Biochemist: Which surface of the target does this binder cover?

Structural biologist: A largely helical surface of a Chitinophagaceae DNA-directed RNA polymerase sigma-70 factor, where hydrophobic side chains lie among basic ones. The 89-residue minibinder starts out meeting it with helices 1, 3 and 4. Every structure and outcome here is a computed prediction, not a laboratory measurement.

Biochemist: The target sequence is: MLYNGLHNERELLLRVADGDESAFKELLYAYSDHLGAFVYKVTASREISQEIVQDVFIKIWNARASLPGIERFSQYLFILTRNLTYNYIRDQSRASLKYQQWLHDMEHQGGTENIIHEEDGLARYLPIIGKAIEQLPPQQKKVFELARKQGLSHRQIAEEMGLSTETVKKYMKLALQAIREYVRDKVPSAVLAVLFLFF

The starting binder is: SEVEKQITVLKFMISALKILKEIAEEEYEETGSDEDKKDIEILEERIETLEGYLERFEVLGDDSEEVIDEAEEAIYMINPLAFIVVDML

The two are predicted to dock like this:
């Protein structure tokens, strides 16, 4: 099932960024049932599903000025929903303190004055990582995604793409270099470490 | 060196995966769900694999290019972003 959203989605995002509540309601109506179904599969709770979907759209409204810069809104929205669902599950466990301590221990700088907005800040950085991946040359992007999303070995990727395993290794290294260069000045290392835990 | 970088990445991933496993274990204690149990089993398998490579590097001293490549591949199959996180830390 393809999640391409509405016919006029980009125009709706521009209107929402300007504070148009009617455009926002159109986005809500277009996506709520799909997001709710996903959350229900994970939580087995209609009440929790409704709460999480509501929280997703509250965050979208609050971050509305940034929406026009998002190239694939439906993917962004799904990732945000998945992350909030996972955070909900983890917050319901007694592991939340262990998670926060691990993040604190991974910090190298003593001046962590602005480690606020953990969940809202994470959602803001996902499009930056997505853009870094989208800007990769096509074959490097495919190698990276086959490894990350499908867990394929170098040999399996090479067979699927008609490349040598040496070329696959080279493309992976180039992809990682390009992603690192793009995100270095845009994503704090602590945020990237937290995003690693969820991906 | 490549071996030292691999060791650093392996230690980071093992630490992160162990935290995820603790969280999954606590969630399973509360839910009893088959999905939580499967998450634990996947995390255990991944930790065991990475610990095996760490032992080959640190205990057995095996720094051959083939083992380095195998460890790198195992990391990529779990999450290649680990290399970026470690570089930025």
């Amino acid at each position: 099932m393809l999640y391409n959203g509405l016919h006029n989605e980009r125009e709706l995002l521009l209107r929402v960024a300007d504070g148009d509540e009617s455009a926002f309601k159109e986005l809500l109506y277009a996506y709520s049932d799909h997001l709710g179904a996903f959350v229900y599969k994970v939580t087995a709770s209609r009440e929790i599903s409704q709460e999480i979907v509501q929280d997703v759209f509250i965050k979208i409204w609050n971050a509305r000025a940034s929406l026009p810069g998002i190239e694939r809104f439906s993917q962004y929205l799904f990732i945000l929903t998945r992350n909030l669902t996972y955070n909900y599950i983890r917050d319901q466990s007694r592991a939340s303190l262990k998670y926060q301590q691990w993040l604190h221990d991974m910090e190298h700088q003593g001046g962590t004055e602005n480690i606020i907005h953990e969940e809202d800040g994470l959602a803001r950085y996902l499009p930056i990582i997505g853009k870094a991946i989208e800007q990769l040359p096509p074959q490097q992007k495919k190698v990276f995604e086959l490894a990350r999303k499908q867990g394929l070995s170098h040999r399996q990727i090479a067979e699927e793409m008609g490349l040598s395993t040496e070329t696959v290794k080279k493309y992976m290294k180039l992809a990682l270099q390009a992603i690192r260069e793009y995100v270095r000045d845009k994503v704090p290392s602590a945020v990237l470490a937290v995003l690693f835990l969820f991906f | 060196s490549e071996v030292e970088k691999q060791i650093t990445v392996l230690k980071f991933m093992i630490s992160a995966l162990k935290i995820l496993k603790e969280i999954a274990e606590e969630e399973y204690e509360e839910t009893g769900s088959d999905e939580d149990k499967k998450d634990i089993e996947i995390l255990e398998e991944r930790i065991e694999t990475l610990e095996g490579y760490l032992e080959r590097f640190e205990v057995l001293g095996d720094d051959s290019e083939e083992v380095i490549d195998e460890a790198e591949e195992a990391i990529y199959m779990i999450n290649p972003l680990a290399f970026i996180v470690v570089d930025m830390l």

We'll call the best design so far the parent sequence, and compare each mutant with it. What does M88F do?

Structural biologist: It is predicted to be strongly deleterious. Met88, on binder helix 4, rests against the target's Arg184, Ser189 and Leu192. With phenylalanine, no reliable binding arrangement emerges, perhaps because a rigid ring cannot fit where a flexible chain does.

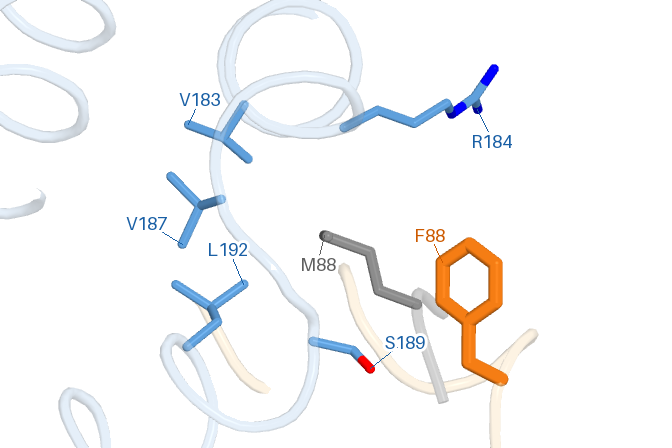
M88F near target Arg184, Ser189 and Leu192, with the old side chain gray, the new one orange and target residues blue. The close-ups each come from a single predicted structure, whose polar contacts are dashed; some don't hold up in repeat predictions, and the text doesn't count them.

Biochemist: And I84P, on the same helix?

Structural biologist: It is far inferior by the score. Ile84 nestles against target Leu176, Ile179 and Arg180, whereas the mutant's placement is uncertain. Proline lacks a backbone amide hydrogen and probably distorts the helix.

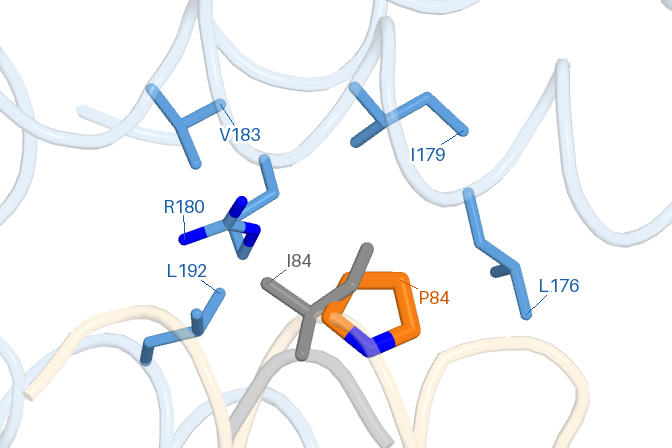
I84P beside target Leu176, Ile179 and Arg180.

Biochemist: What about Y76E, on helix 3?

Structural biologist: That is predicted to improve binding. Tyr76 lies against target His154, Met172 and Leu176. Glutamate gives up Leu176 but keeps Met172 and hydrogen-bonds to His154, which may suit this partly polar patch. Binder Ile19 and Asn79 also gain contacts with target Lys98 and Arg148, respectively. Y76E enters the parent sequence.

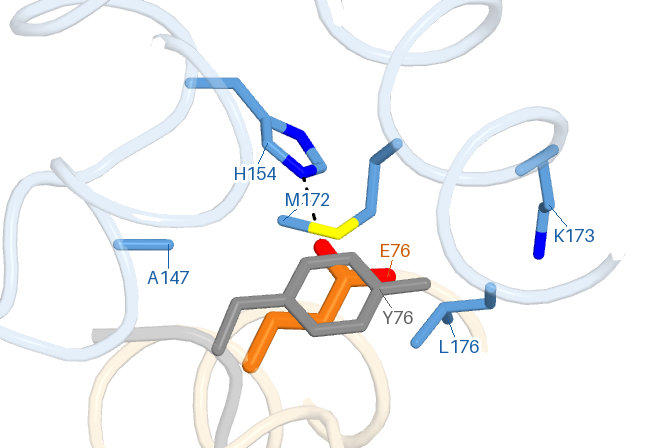
Y76E with target His154, Met172, Lys173 and Leu176.

Biochemist: How does E76M compare?

Structural biologist: This mutant is predicted to bind much more weakly. Methionine still touches target Met172 but loses the His154 hydrogen bond, suggesting that hydrophobic contact alone is insufficient. Both contacts just gained elsewhere disappear, as does one between binder Leu89 and target Met106.

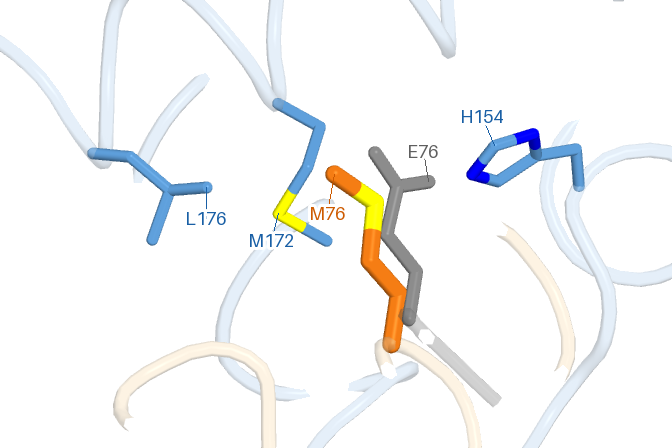
E76M with target His154, Met172 and Leu176.

Biochemist: Back on helix 4, what happens with V85W?

Structural biologist: It is predicted to impair binding severely. Val85 sits against target Leu192, Ala193 and Phe196. Tryptophan is probably too bulky for that space, though the modelled complex is too uncertain to show how.

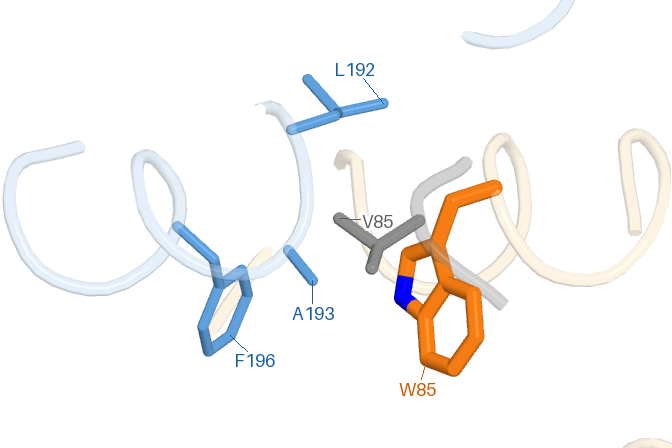
V85W against target Leu192, Ala193 and Phe196.

Biochemist: And I84L?

Structural biologist: By the score it is far inferior, with no dependable placement. Leucine is as hydrophobic as isoleucine but branches farther from the backbone, so the patch formed by target Leu176, Ile179 and Arg180 may be selective about shape.

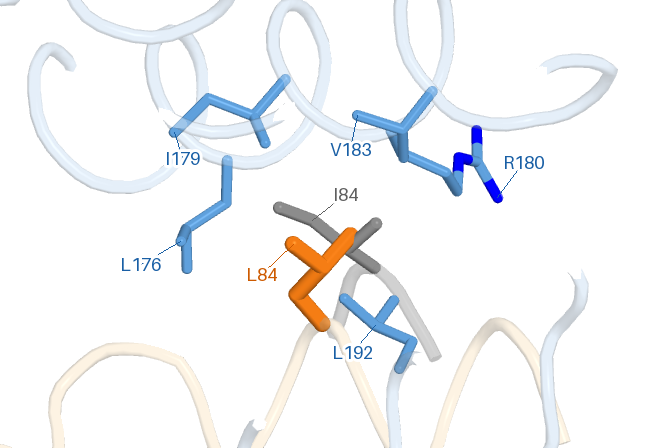
I84L among target Leu176, Ile179, Arg180 and Val183.

Biochemist: What does N79Y do, in the loop before helix 4?

Structural biologist: The replacement is predicted to be highly deleterious. Asn79 touches target Arg148 and Phe196 and hydrogen-bonds to the backbone of Phe199. Tyrosine leaves the binding arrangement in doubt, plausibly because its large ring cannot reproduce that short polar link.

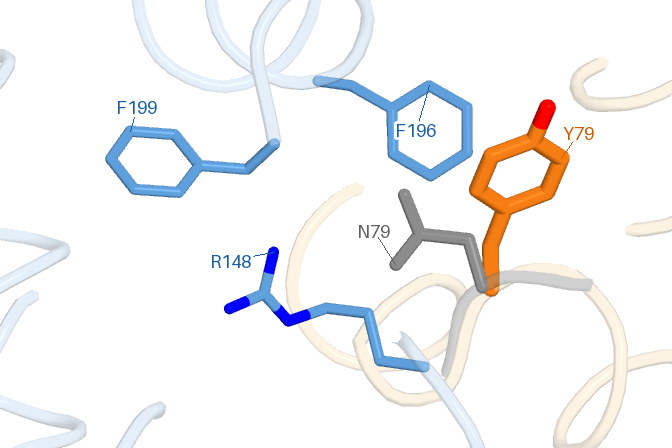
N79Y near target Arg148, Phe196 and Phe199.

Biochemist: How about M77S, on helix 3?

Structural biologist: It is predicted to bind far more weakly. Met77 stretches along the target loop of Gly151, Leu152 and Ser153, while serine reaches only Gly151, so length seems to matter. Binder Asn79 also loses target Arg148, and binder Leu89 loses target Met106.

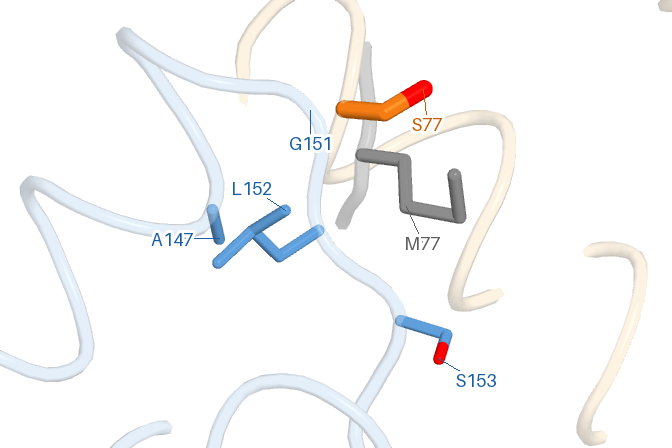
M77S beside target Gly151, Leu152 and Ser153.

Biochemist: What is the outcome for V85I?

Structural biologist: It is inferior by the score. Isoleucine keeps valine's target partners, Leu192, Ala193 and Phe196, but binder Ile19, Asn79 and Met88 lose target Lys98, Arg148 and Arg184, respectively. The extra carbon may nudge the binder out of position, consistent with tryptophan's larger penalty.

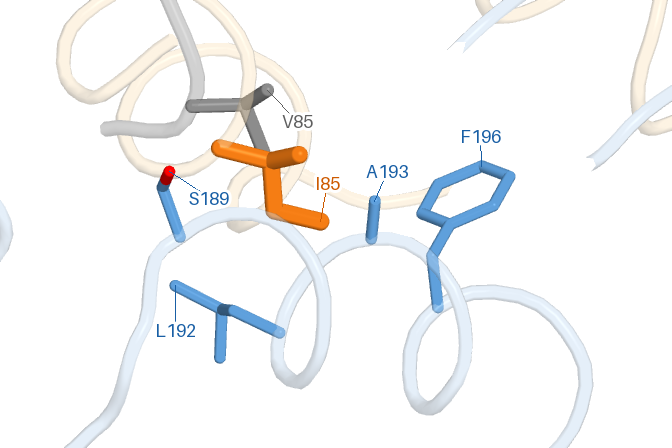
V85I against target Leu192, Ala193 and Phe196.

Biochemist: And D87K, farther along helix 4?

Structural biologist: That is predicted to impair binding greatly. Asp87 forms a salt bridge with target Arg180. Lysine would put like charges together, which may explain why the mutant finds no convincing position.

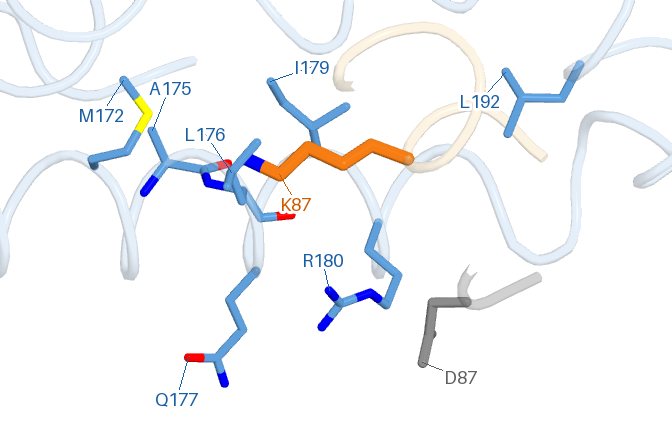
D87K with target Leu176, Gln177 and Arg180.

Biochemist: What about L89V, at the binder's tail?

Structural biologist: It is predicted to be strongly deleterious. Leu89 touches target Met106 and Ser189, and with valine the complex cannot be modelled reliably. Those contacts alone don't explain so large an effect.

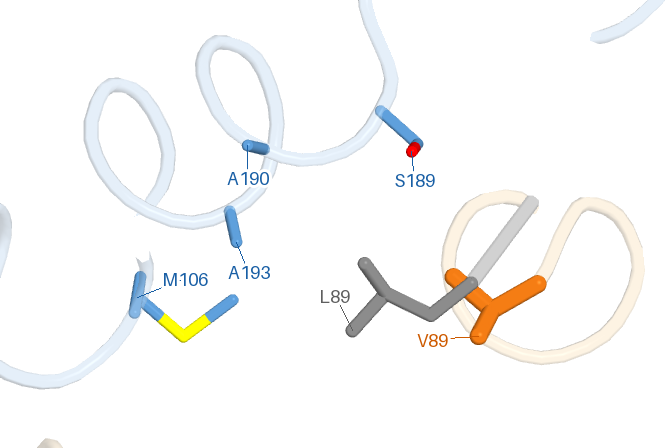
L89V near target Met106 and Ser189.

Biochemist: And L89K?

Structural biologist: It is predicted to be roughly neutral, and leucine stays. Lysine loses target Met106 and only grazes Ser189, while binder Ile19 loses target Lys98. Leucine's packing therefore looks dispensable, and losing it is unlikely to account for the valine result.

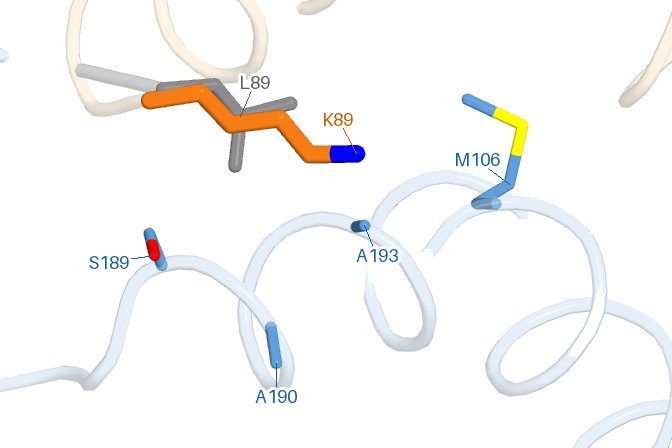
L89K near target Met106, Ser189 and Ala190.

Biochemist: How does D87N fare?

Structural biologist: It is far inferior by the score. Asparagine resembles aspartate in size, but forms no salt bridge and hardly reaches target Arg180. Binder Glu22 also loses its bridge to target Lys98, and binder Leu89 its contact with target Met106. Together with D87K, this suggests that the negative charge matters.

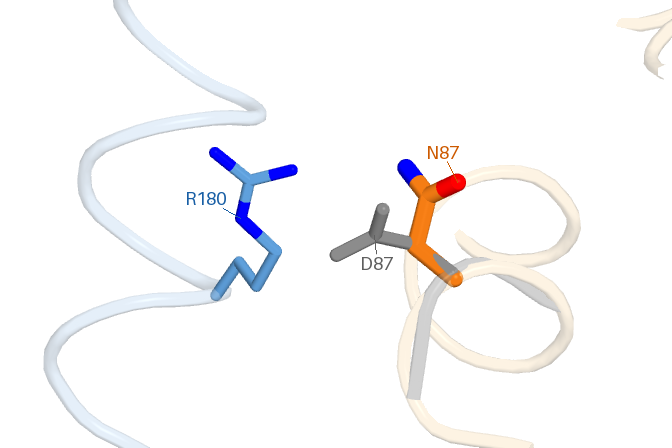
D87N beside target Arg180.

Biochemist: What does E76Q do?

Structural biologist: It is predicted to bind much more weakly, although glutamine keeps both the hydrogen bond to target His154 and the Met172 contact. The outlying contacts lost with E76M vanish again. Since tyrosine, methionine and glutamine all trail glutamate, charge may be the reason, perhaps through nearby target Lys173.

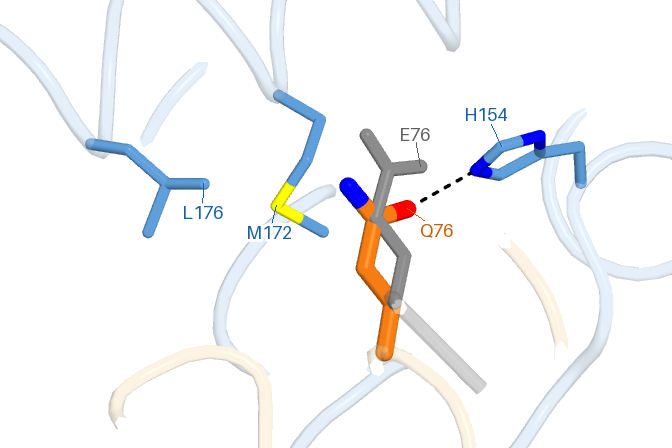
E76Q with target His154, Met172 and Leu176.

Biochemist: What about L20K, on helix 1?

Structural biologist: It is predicted to be beneficial. Like leucine, lysine leans on target Leu197, and binder Ser15 gains a hydrogen bond to target Trp102. Lysine's hydrocarbon stem may preserve the packing while its charged tip suits more polar surroundings. L20K joins Y76E in the parent sequence.

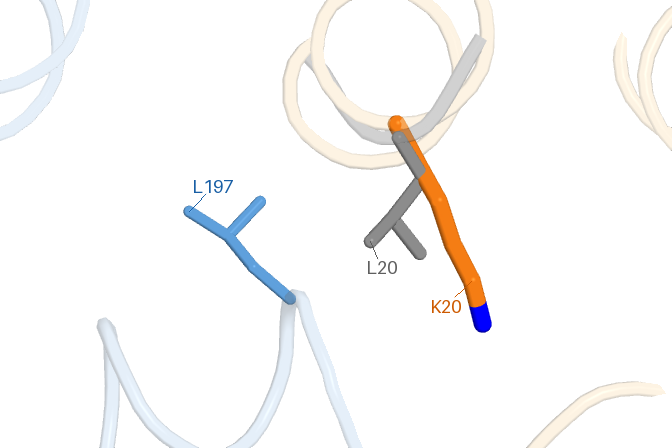
L20K beside target Leu197.

Biochemist: And I84V?

Structural biologist: This mutant is predicted to bind more tightly, and becomes the parent sequence. Valine retains target Leu176, Ile179 and Arg180, although binder Glu22 loses its salt bridge to target Lys98. The contacts don't explain the gain. Valine may fit more easily by being smaller while keeping the branch next to the backbone, which leucine and proline lack.

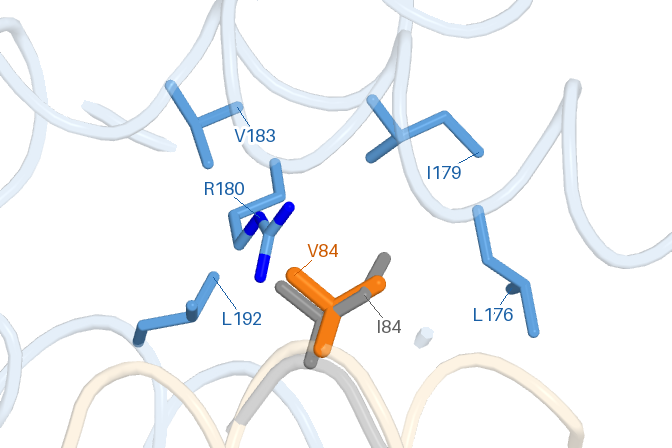
I84V among target Leu176, Ile179 and Arg180.

Biochemist: How does S15L do, on helix 1?

Structural biologist: It is predicted to impair binding. In the current parent sequence Ser15 has no persistent partner, whereas leucine reaches target Tyr99 and Trp102. However, binder Ile23 loses target Ile79, so the new packing may draw the helix away from another contact surface.

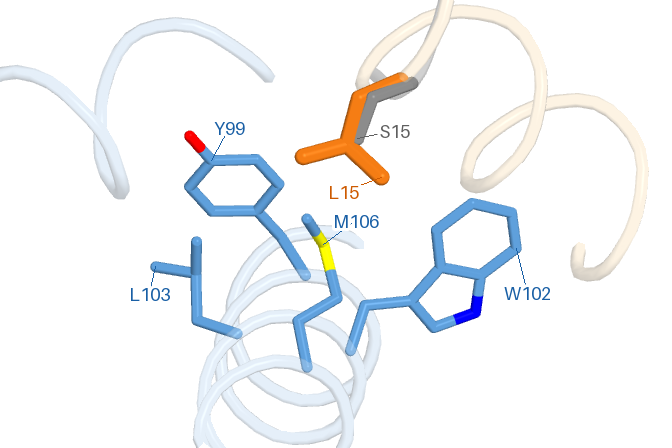
S15L near target Tyr99 and Trp102.

Biochemist: And E26Q, on the same helix?

Structural biologist: It is about level by the score and is not carried forward. Glu26 forms a salt bridge with target Arg82, while glutamine has no lasting contact. Binder Lys20 also loses target Leu197, and binder Glu35 loses its packing and salt bridge with target Arg72. These interactions may contribute little overall.

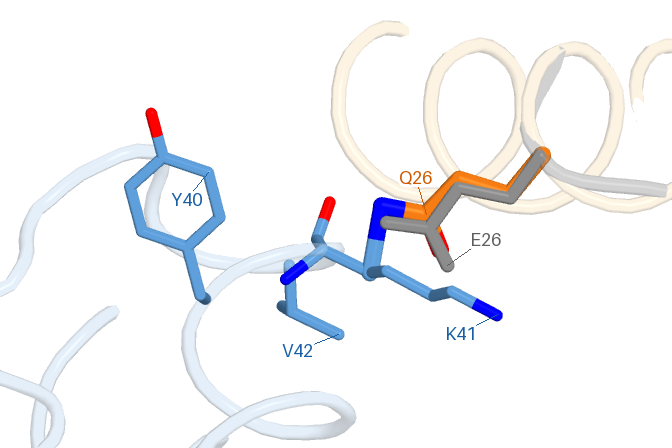
E26Q with target Tyr40, Lys41 and Val42.

Biochemist: Which design is best overall?

Structural biologist: The one carrying L20K, Y76E and I84V. It is far superior to the start by the score, and its interface is predicted with confidence. Its sequence is: SEVEKQITVLKFMISALKIKKEIAEEEYEETGSDEDKKDIEILEERIETLEGYLERFEVLGDDSEEVIDEAEEAIEMINPLAFVVVDML

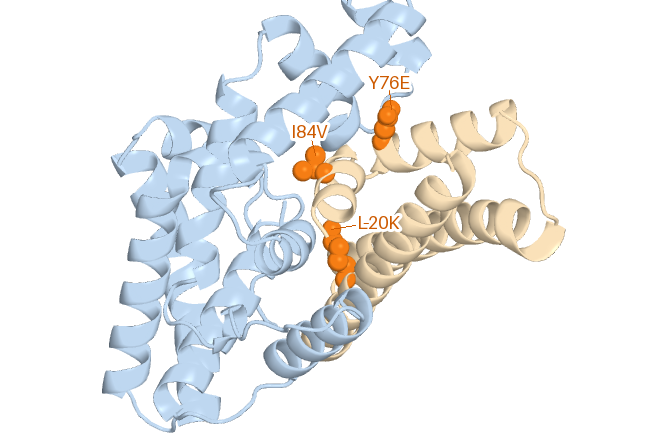
The final complex, with the target pale blue, the binder pale orange and the side chains from L20K, Y76E and I84V as orange spheres.

Biochemist: So what does this target want from a binder?

Structural biologist: The predictions favor closely fitted hydrophobic side chains on binder helix 4: Val84 against target Leu176 and Ile179, Val85 against target Leu192, Ala193 and Phe196, and flexible Met88 beside target Val183 and Arg184. Around them, they favor acidic binder residues, with Glu76 at target His154 and Asp87 at target Arg180. A long Met77 and a compact, polar Asn79 complete this part of the binder.

Helix 1 looks less settled, since its modelled partners shift between designs. Lysine is favored at binder position 20, where in the final complex it touches target Leu197 and forms a salt bridge with target Glu71.

The predictions argue against proline or leucine at binder position 84, extra bulk at 85, the aromatic rings tried at 79 and 88, serine at 77 and valine at 89. They also disfavor giving up the negative charge at 76 or 87, even for an amide of nearly the same shape.